# Shaping an antibody against a TusA family sulfurtransferase

Our site centred on an aspartate, a negative charge on a strand of the target, a sulfurtransferase of the TusA family. Around it lay other acidic side chains and hydrophobic patches, and facing it was an antibody Fv. Every structure and binding effect here was computed rather than measured.

The target: MSHADWEDVVDSPEELDDETAESLLEGAAAVQDMTGEVCPYPQIEAKKAIQRLESGDLLVQETDHVPSTENVPKSVEGEAEAQVWRSGDGLYRIFLRKA

The starting antibody: VH: EVQLVESGAEVKKPGSSVKVSCKASGGTLSGAHISWVRQAPGQGLEWMGRIFTGSGRTRYAQKFQGRVTITADESTSTAYMELSSLRSEDTAVYYCARQETTGFVTYLDYWGQGTTVTVSS VL: QSALTQPASVSGSLGQSVTISCTGTSSAVRRYNAVSWYQQHPGKAPNLMIYDTNRPSGVSNRFSGSKSGNTASLTISGLQAEDEADYYCSSLTVSAHIVFGGGTKLTVL

The predicted pose of the binder on its target:
């Protein structure tokens, strides 16, 4: 079991263990470093990026802005499914799977 | 237009440390991502790490983890890179550069002039 | 070994076109993440030439960038003597680290 599929993360982002999150990250189709950015820029960039992706693609945003962990998923609701990983030391990754 | 001005050349002995400064001129480093890149004589470019000046959060290349410390002082618009336990293979030109992200690309749009660090016994 | 592979050298004649490739390994280049390109003359700092397909202000339209699969390309048309330099590609990894290709020396004949 070298990589976790999206389906292995079915219940809750807050329960995502580090090993599963790191495996998902390896399979990401795109990454965005949004550390230091605040609303609304991360939401704008996430929406633009999701529009470019194909169904099933995984986008990962890294952020240190806690409100983004709720606001970015909301901004793409209906277009992507979201999971959040607290990767440590005030850092978060928002996993966005294009529907 | 922002310019990045680095401190002057250094000659160091093995086992010592060096601290290179990078000061914004004609602008500020407030809320900036500043990367450090080195280039040994006749070699390519090698990313060492970066700092987000707003929070002081850093990220280091694996090769330099434990030897490099990047800091910033927003009040003076200056970033610093300190490399410890110097060896002869650390002889290089050290650049600072401003890091930006647009869409799916991350790039270094403004570069300092480079600081030559020579490590010799 | 660099995660981004460039040819060590390329050459072209004045007025012709040359293309420099940058090929990523699976972990270094994501399907949608793009590269940036830098020109470096001897003794000088690198200079940003292209990010993805965009040119910074002041960069000649003779320089263009493209990407197909895991390979990005820098094309320089109408070669001039001052184009003789080292060229580097760069990308962001999944760990948000920056990596550079090994560099390509362009010789203008």
């Amino acid at each position: 079991m070298s990589h976790a599929d999206w389906e292995d993360v079915v219940d809750s982002p807050e329960e995502l263990d580090d090993e599963t999150a790191e495996s998902l990250l390896e399979g990401a189709a795109a990454v965005q470093d949004m550390t230091g950015e605040v609303c609304p820029y991360p939401q704008i960039e996430a929406k633009k990026a999701i529009q470019r992706l194909e169904s099933g693609d995984l986008l990962v945003q890294e952020t240190d802005h806690v409100p983004s962990t709720e606001n970015v998923p909301k901004s793409v609701e209906g277009e992507a499914e979201a999971q959040v990983w607290r990767s440590g030391d005030g850092l978060y990754r928002i996993f966005l799977r294009k529907a | 237009e922002v310019q990045l001005v680095e401190s002057g050349a250094e000659v160091k002995k093995p086992g010592s440390s060096v601290k290179v400064s990078c000061k914004a001129s004609g602008g500020t480093l407030s809320g900036a991502h500043i990367s450090w890149v080195r280039q040994a004589p006749g070699q390519g470019l090698e990313w060492m790490g970066r700092i987000f000046t707003g929070s002081g959060r850093t990220r280091y290349a694996q090769k330099f983890q434990g030897r490099v410390t990047i800091t910033a002082d927003e009040s003076t618009s200056t970033a610093y890179m300190e490399l410890s336990s110097l060896r002869s293979e650390d002889t290089a030109v050290y650049y600072c550069a401003r890091q930006e992200t647009t869409g799916f690309v991350t790039y270094l749009d403004y570069w300092g002039q480079g600081t030559t660090v020579t490590v010799s016994s | 070994q660099s995660a981004l592979t460039q040819p060590a050298s390329v050459s072209g004649s004045l007025g012709q076109s040359v293309t420099i490739s940058c090929t990523g390994t699976s972990s270094a280049v994501r399907r949608y993440n793009a590269v940036s390109w830098y020109q470096q003359h001897p003794g000088k700092a690198p200079n940003l030439m292209i990010y993805d397909t965009n040119r910074p202000s002041g960069v000649s339209n003779r320089f263009s960038g493209s990407k197909s699969g895991n390979t990005a390309s820098l094309t320089i048309s109408g070669l001039q003597a001052e184009d003789e330099a080292d060229y580097y590609c760069s990308s962001l990894t999944v760990s948000a680290h920056i990596v550079f290709g090994g560099g390509t020396k362009l010789t203008v004949l």

I'll call the antibody's heavy and light chains HC and LC, numbering each sequentially. At the outset, HC Arg50 paired with that aspartate, target Asp33.

## 1. LC Ser95 to Arg

Carrying LC Ser95 to Arg, the antibody formed a stronger predicted interaction than the starting design. Serine, in CDR-L3, had no lasting contact, whereas the long, positive arginine reached target Glu22 to form a salt bridge. The mutation was kept.

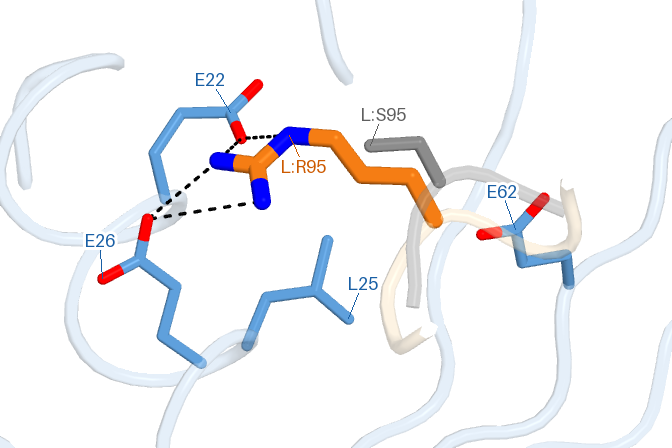
LC Ser95 (gray) to Arg (orange), with target Glu22, Leu25, Glu26 and Glu62 in blue. Each close-up shows one of several predicted models, with close polar atoms joined by dashes; a bond that most other predictions lack is treated as absent in the text.

## 2. LC Ala96 to Leu

Computationally, the LC Ala96 to Leu mutant bound more favorably than the best design so far. Alanine had rested against target Asp33 alone; leucine also met Val31 and Glu62, probably filling spare room over the strands. It too was kept.

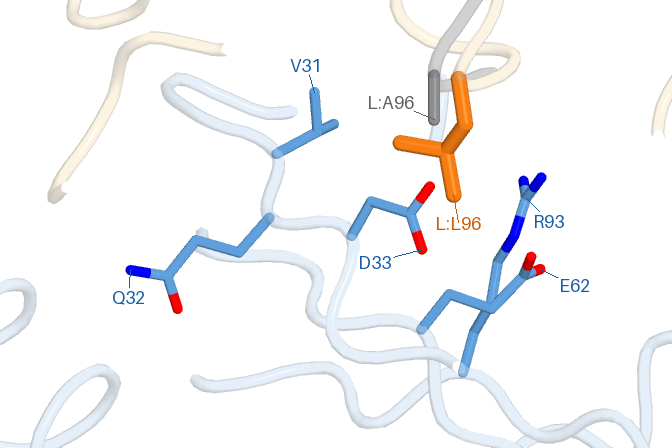
LC Ala96 to Leu, with target Val31, Asp33 and Glu62.

## 3. HC Ser55 to Asn

For HC Ser55 to Asn, the predicted verdict was neutral. This CDR-H2 serine only grazed target Asp64, and asparagine made a hydrogen bond to it. Such a bond may do little more than replace bonds to water. Serine stayed.

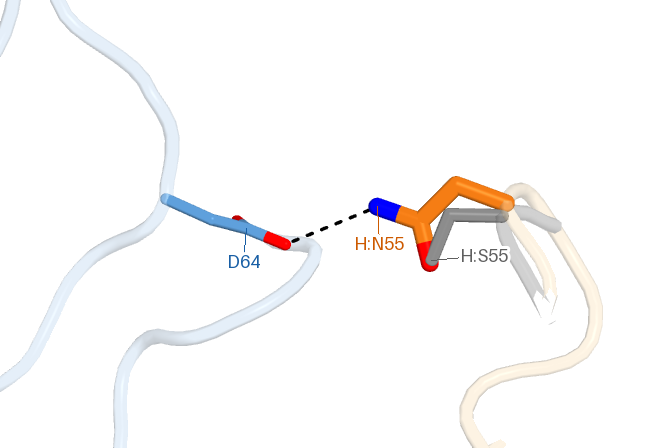
HC Ser55 to Asn, with target Asp64.

## 4. HC Phe52 to His

With HC Phe52 to His, the modelled grip was about the same. Both flat rings lay against target Gly36, where the absence of a side chain leaves the backbone accessible. CDR-H3 lost backbone hydrogen bonds to target Tyr41 and Glu45 without evident cost. Phenylalanine stayed.

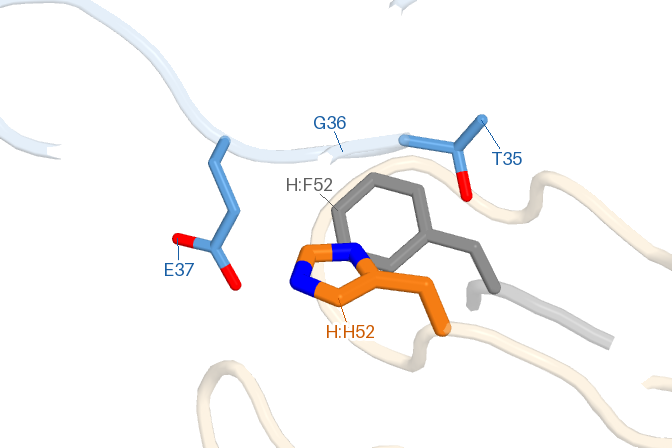
HC Phe52 to His, with target Thr35, Gly36 and Glu37.

## 5. LC Val94 to Leu

The mutant carrying LC Val94 to Leu formed a stronger predicted interaction than the best design so far. Valine had touched Leu25 on a target helix; leucine, one carbon larger, covered Glu26 as well, plausibly burying more surface. HC Phe104 also settled against target Leu53. The leucine was carried forward.

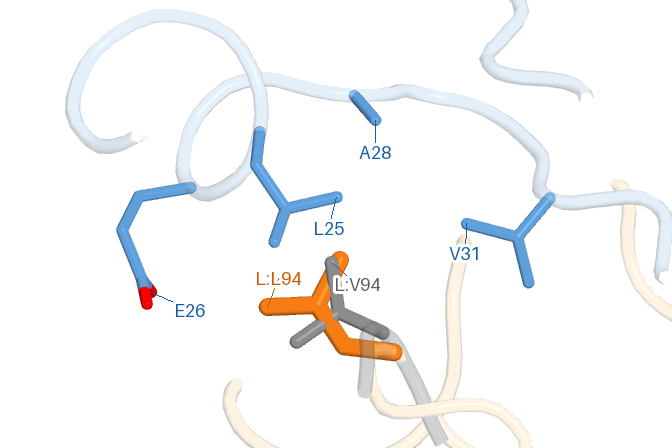
LC Val94 to Leu, with target Leu25, Glu26, Ala28 and Val31.

## 6. LC Leu94 to His

In the calculations, LC Leu94 to His bound less favorably. Histidine still touched target Leu25 and Glu26 and added a hydrogen bond to Glu22. However, LC Arg30 lost its packing against target Ala28 and Ala29, as did LC Arg95 against target Leu25. Those losses may have outweighed the new bond, and leucine remained.

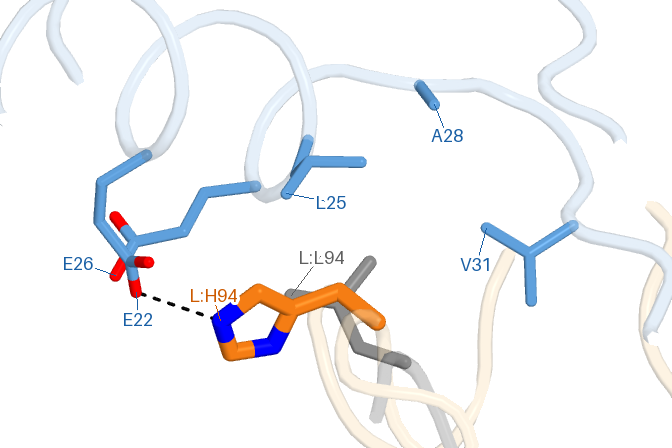
LC Leu94 to His, with target Glu22, Leu25 and Glu26.

## 7. HC Phe52 to Arg

For HC Phe52 to Arg, the computed verdict was a loss. Arginine kept the contact with target Gly36 and added a salt bridge to Glu37. But HC Gly103 lost its backbone hydrogen bonds to target Gln32 and Glu45, suggesting that CDR-H3 paid for the change. The mutation was dropped.

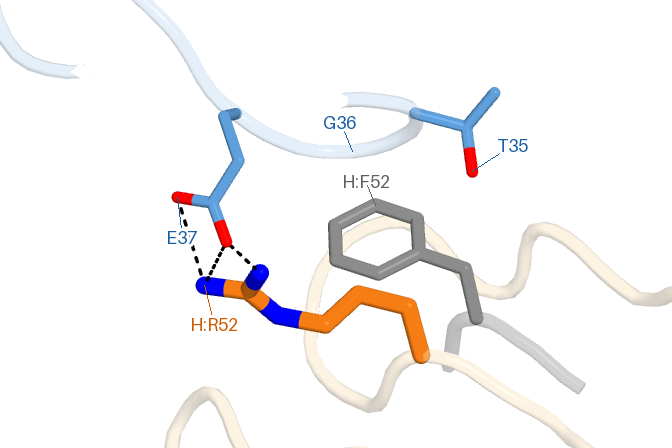
HC Phe52 to Arg, with target Thr35, Gly36 and Glu37.

## 8. HC Gln99 to Arg

With HC Gln99 to Arg, the antibody was predicted to grip worse. The CDR-H3 glutamine had only brushed target Asp33, and arginine formed a salt bridge there. That aspartate already had arginine partners, so another perhaps offered little, while HC Gly103 lost its bond to target Gln32. Glutamine stayed.

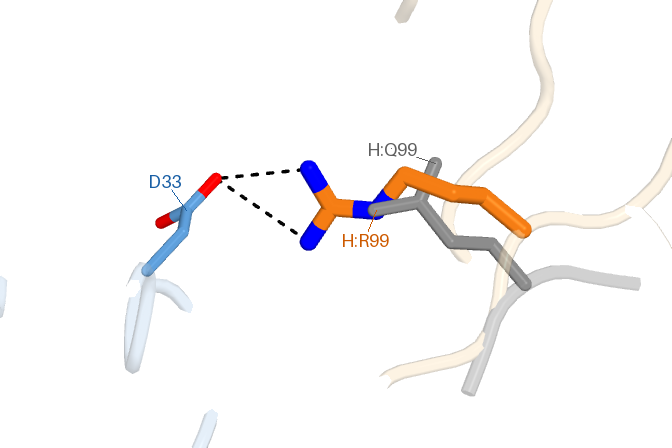
HC Gln99 to Arg, with target Asp33.

## 9. HC His33 to Tyr

Carrying HC His33 to Tyr, the antibody formed a weaker modelled interaction. Tyrosine preserved this CDR-H1 position's hydrogen bond to the backbone of target Thr35, adding packing and a hydrogen bond with Glu37. Yet HC Gly103 let go of target Gln32 and Glu45, possibly displaced by the larger ring. Histidine stayed.

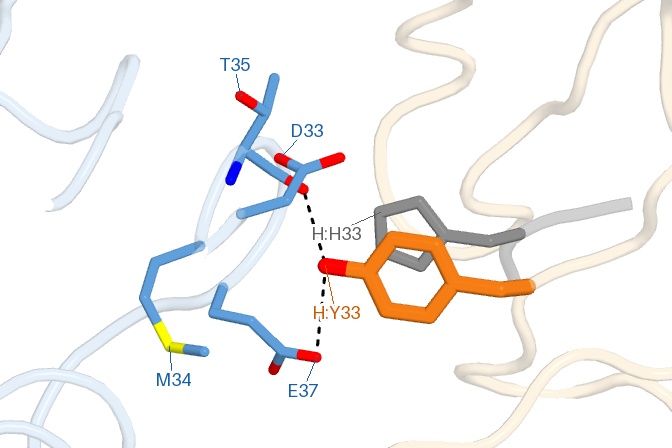
HC His33 to Tyr, with target Asp33, Met34, Thr35 and Glu37.

## 10. HC Arg50 to Trp and HC Phe52 to Met

Computationally, the mutant combining HC Arg50 to Trp and HC Phe52 to Met bound far less favorably than the best design so far. Arginine had supplied a salt bridge to target Asp33 and a hydrogen bond to Thr35; tryptophan found no stable partner. Methionine touched target Thr35 and Asp64 besides Gly36, while HC Arg59 lost its own bridge to target Asp33.

I suspect the lost charge pairing, although the two mutations cannot be judged separately. Neither was kept.

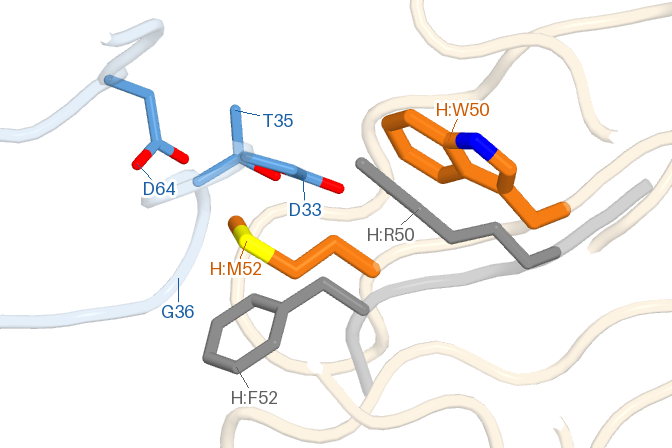
HC Arg50 to Trp and HC Phe52 to Met, with target Asp33, Thr35, Gly36 and Asp64.

## 11. HC Arg57 to Lys

HC Arg57 to Lys came out as a predicted loss. Lysine retained the backbone hydrogen bond to target Asp89 and the contact with Leu91, but gave up both packing and a salt bridge with Asp64. Arginine's broad, forked tip apparently spanned partners that a single amino group could not, and arginine stayed.

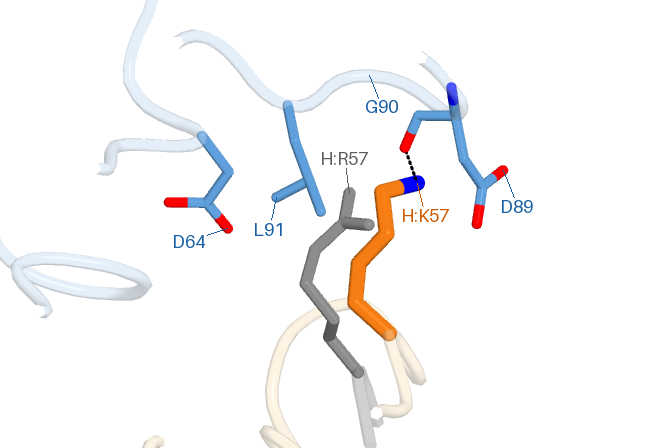
HC Arg57 to Lys, with target Asp64, Asp89, Gly90 and Leu91.

## 12. HC Phe52 to Tyr

With HC Phe52 to Tyr, the computed grip was worse. The ring still covered target Gly36 and now hydrogen-bonded to its backbone. Meanwhile, HC Gly103 lost its bond to target Gln32, and HC Phe104 its packing against target Leu53. Accommodating the hydroxyl may have unsettled CDR-H3. Phenylalanine remained.

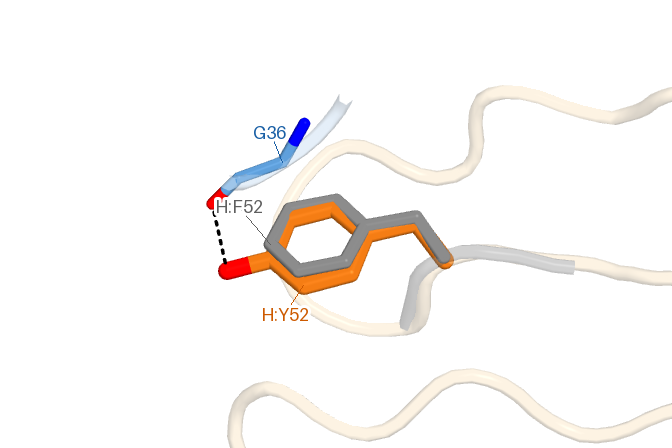
HC Phe52 to Tyr, with target Gly36.

## 13. LC Leu96 to Arg

Carrying LC Leu96 to Arg, the antibody formed a far weaker predicted interaction. Arginine gained a salt bridge with target Glu62, but abandoned leucine's contacts with Val31 and Asp33 and came close to the target's positive Arg93. Lost packing and repulsion probably both contributed, so leucine was retained.

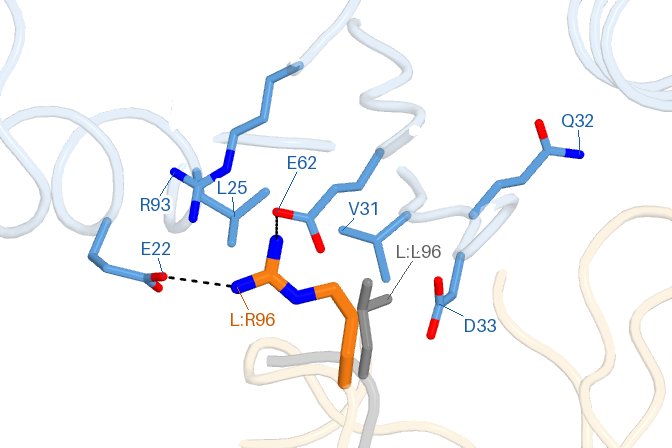
LC Leu96 to Arg, with target Val31, Asp33, Glu62 and Arg93.

## 14. LC Asp52 to Gln

In the calculations, LC Asp52 to Gln bound comparably to the best design so far. Either side chain at this CDR-L2 position merely skimmed target Arg52, so there was seemingly little to lose. Aspartate stayed.

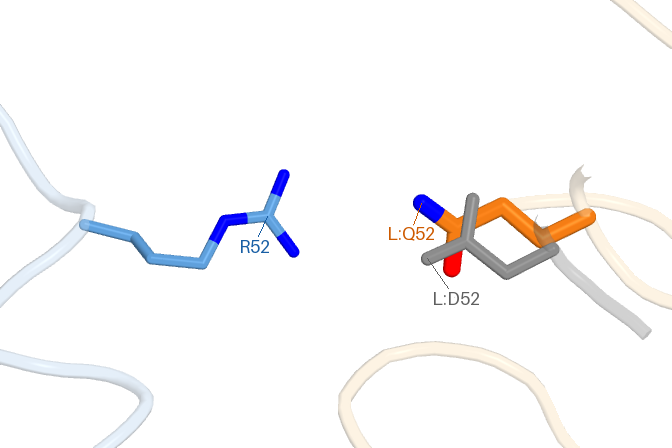
LC Asp52 to Gln, with target Arg52.

## 15. HC Ser55 to Asn and HC Phe104 to Leu

For HC Ser55 to Asn together with HC Phe104 to Leu, the predicted verdict was a gain. Asparagine again turned a glancing contact with target Asp64 into a hydrogen bond. In CDR-H3, leucine kept phenylalanine's contacts with target Ala30 and Ala49 but released Arg52 and Leu53. Salt bridges appeared from LC Asp52 to target Arg52 and from HC Arg57 to target Asp89, although LC Arg30 lost packing.

Perhaps the smaller side chain freed target Arg52 to pair. Asparagine alone had been neutral in an earlier design, but leucine was never tried alone, so the credit belonged to the pair. Both were kept.

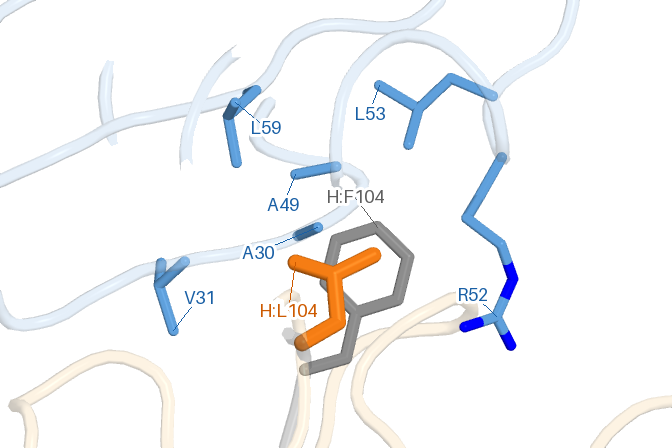
HC Phe104 to Leu, with target Ala30, Ala49, Arg52 and Leu53.

## 16. LC Asn33 to Leu

With LC Asn33 to Leu, the antibody was expected to grip worse. This CDR-L1 asparagine had rested on target Ala30 and hydrogen-bonded to the backbone of Val31. Leucine did neither, suggesting that this stretch of strand needed a polar partner. Asparagine stayed.

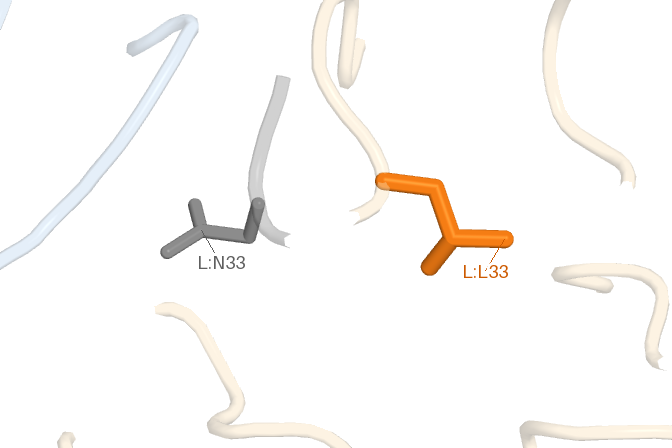
LC Asn33 to Leu, with the previous antibody superimposed on the new pose.

## What this target wanted

The best design overall was mutant 15, predicted to bind far better than the start. It carried HC Ser55 to Asn, HC Phe104 to Leu, LC Val94 to Leu, LC Ser95 to Arg and LC Ala96 to Leu.

Its sequence: VH: EVQLVESGAEVKKPGSSVKVSCKASGGTLSGAHISWVRQAPGQGLEWMGRIFTGNGRTRYAQKFQGRVTITADESTSTAYMELSSLRSEDTAVYYCARQETTGLVTYLDYWGQGTTVTVSS VL: QSALTQPASVSGSLGQSVTISCTGTSSAVRRYNAVSWYQQHPGKAPNLMIYDTNRPSGVSNRFSGSKSGNTASLTISGLQAEDEADYYCSSLTLRLHIVFGGGTKLTVL

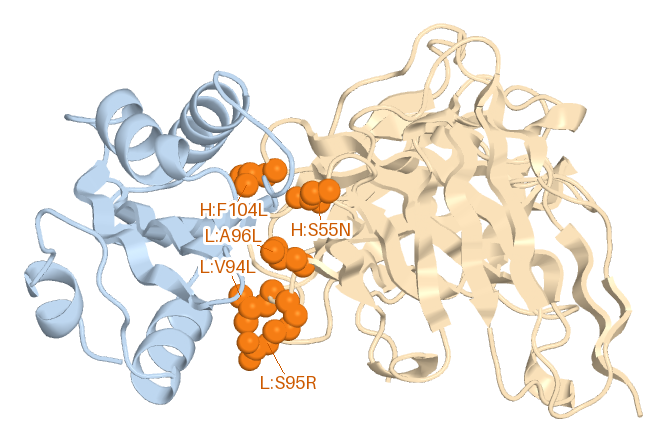
The final complex, with the target pale blue, the antibody pale orange and the mutated side chains as orange spheres.

So what did the predictions favor? Against the acidic residues, they favored arginines: HC Arg50 and Arg59 at target Asp33, HC Arg57 between target Asp64 and Asp89, and LC Arg95 at target Glu22. They favored leucines at LC positions 94 and 96, over target Leu25 and Val31, and HC Leu104 in combination with HC Asn55. Target backbone suited compact hydrogen-bonding partners, HC His33 and LC Asn33, with phenylalanine or histidine at HC position 52 over target Gly36.

The predictions argued against a positive charge at LC position 96, lysine at HC position 57, and new polar contacts gained at the expense of existing ones. In particular, every mutant that lost the bond from HC Gly103 to target Gln32 was predicted to bind worse, however attractive its new contact looked.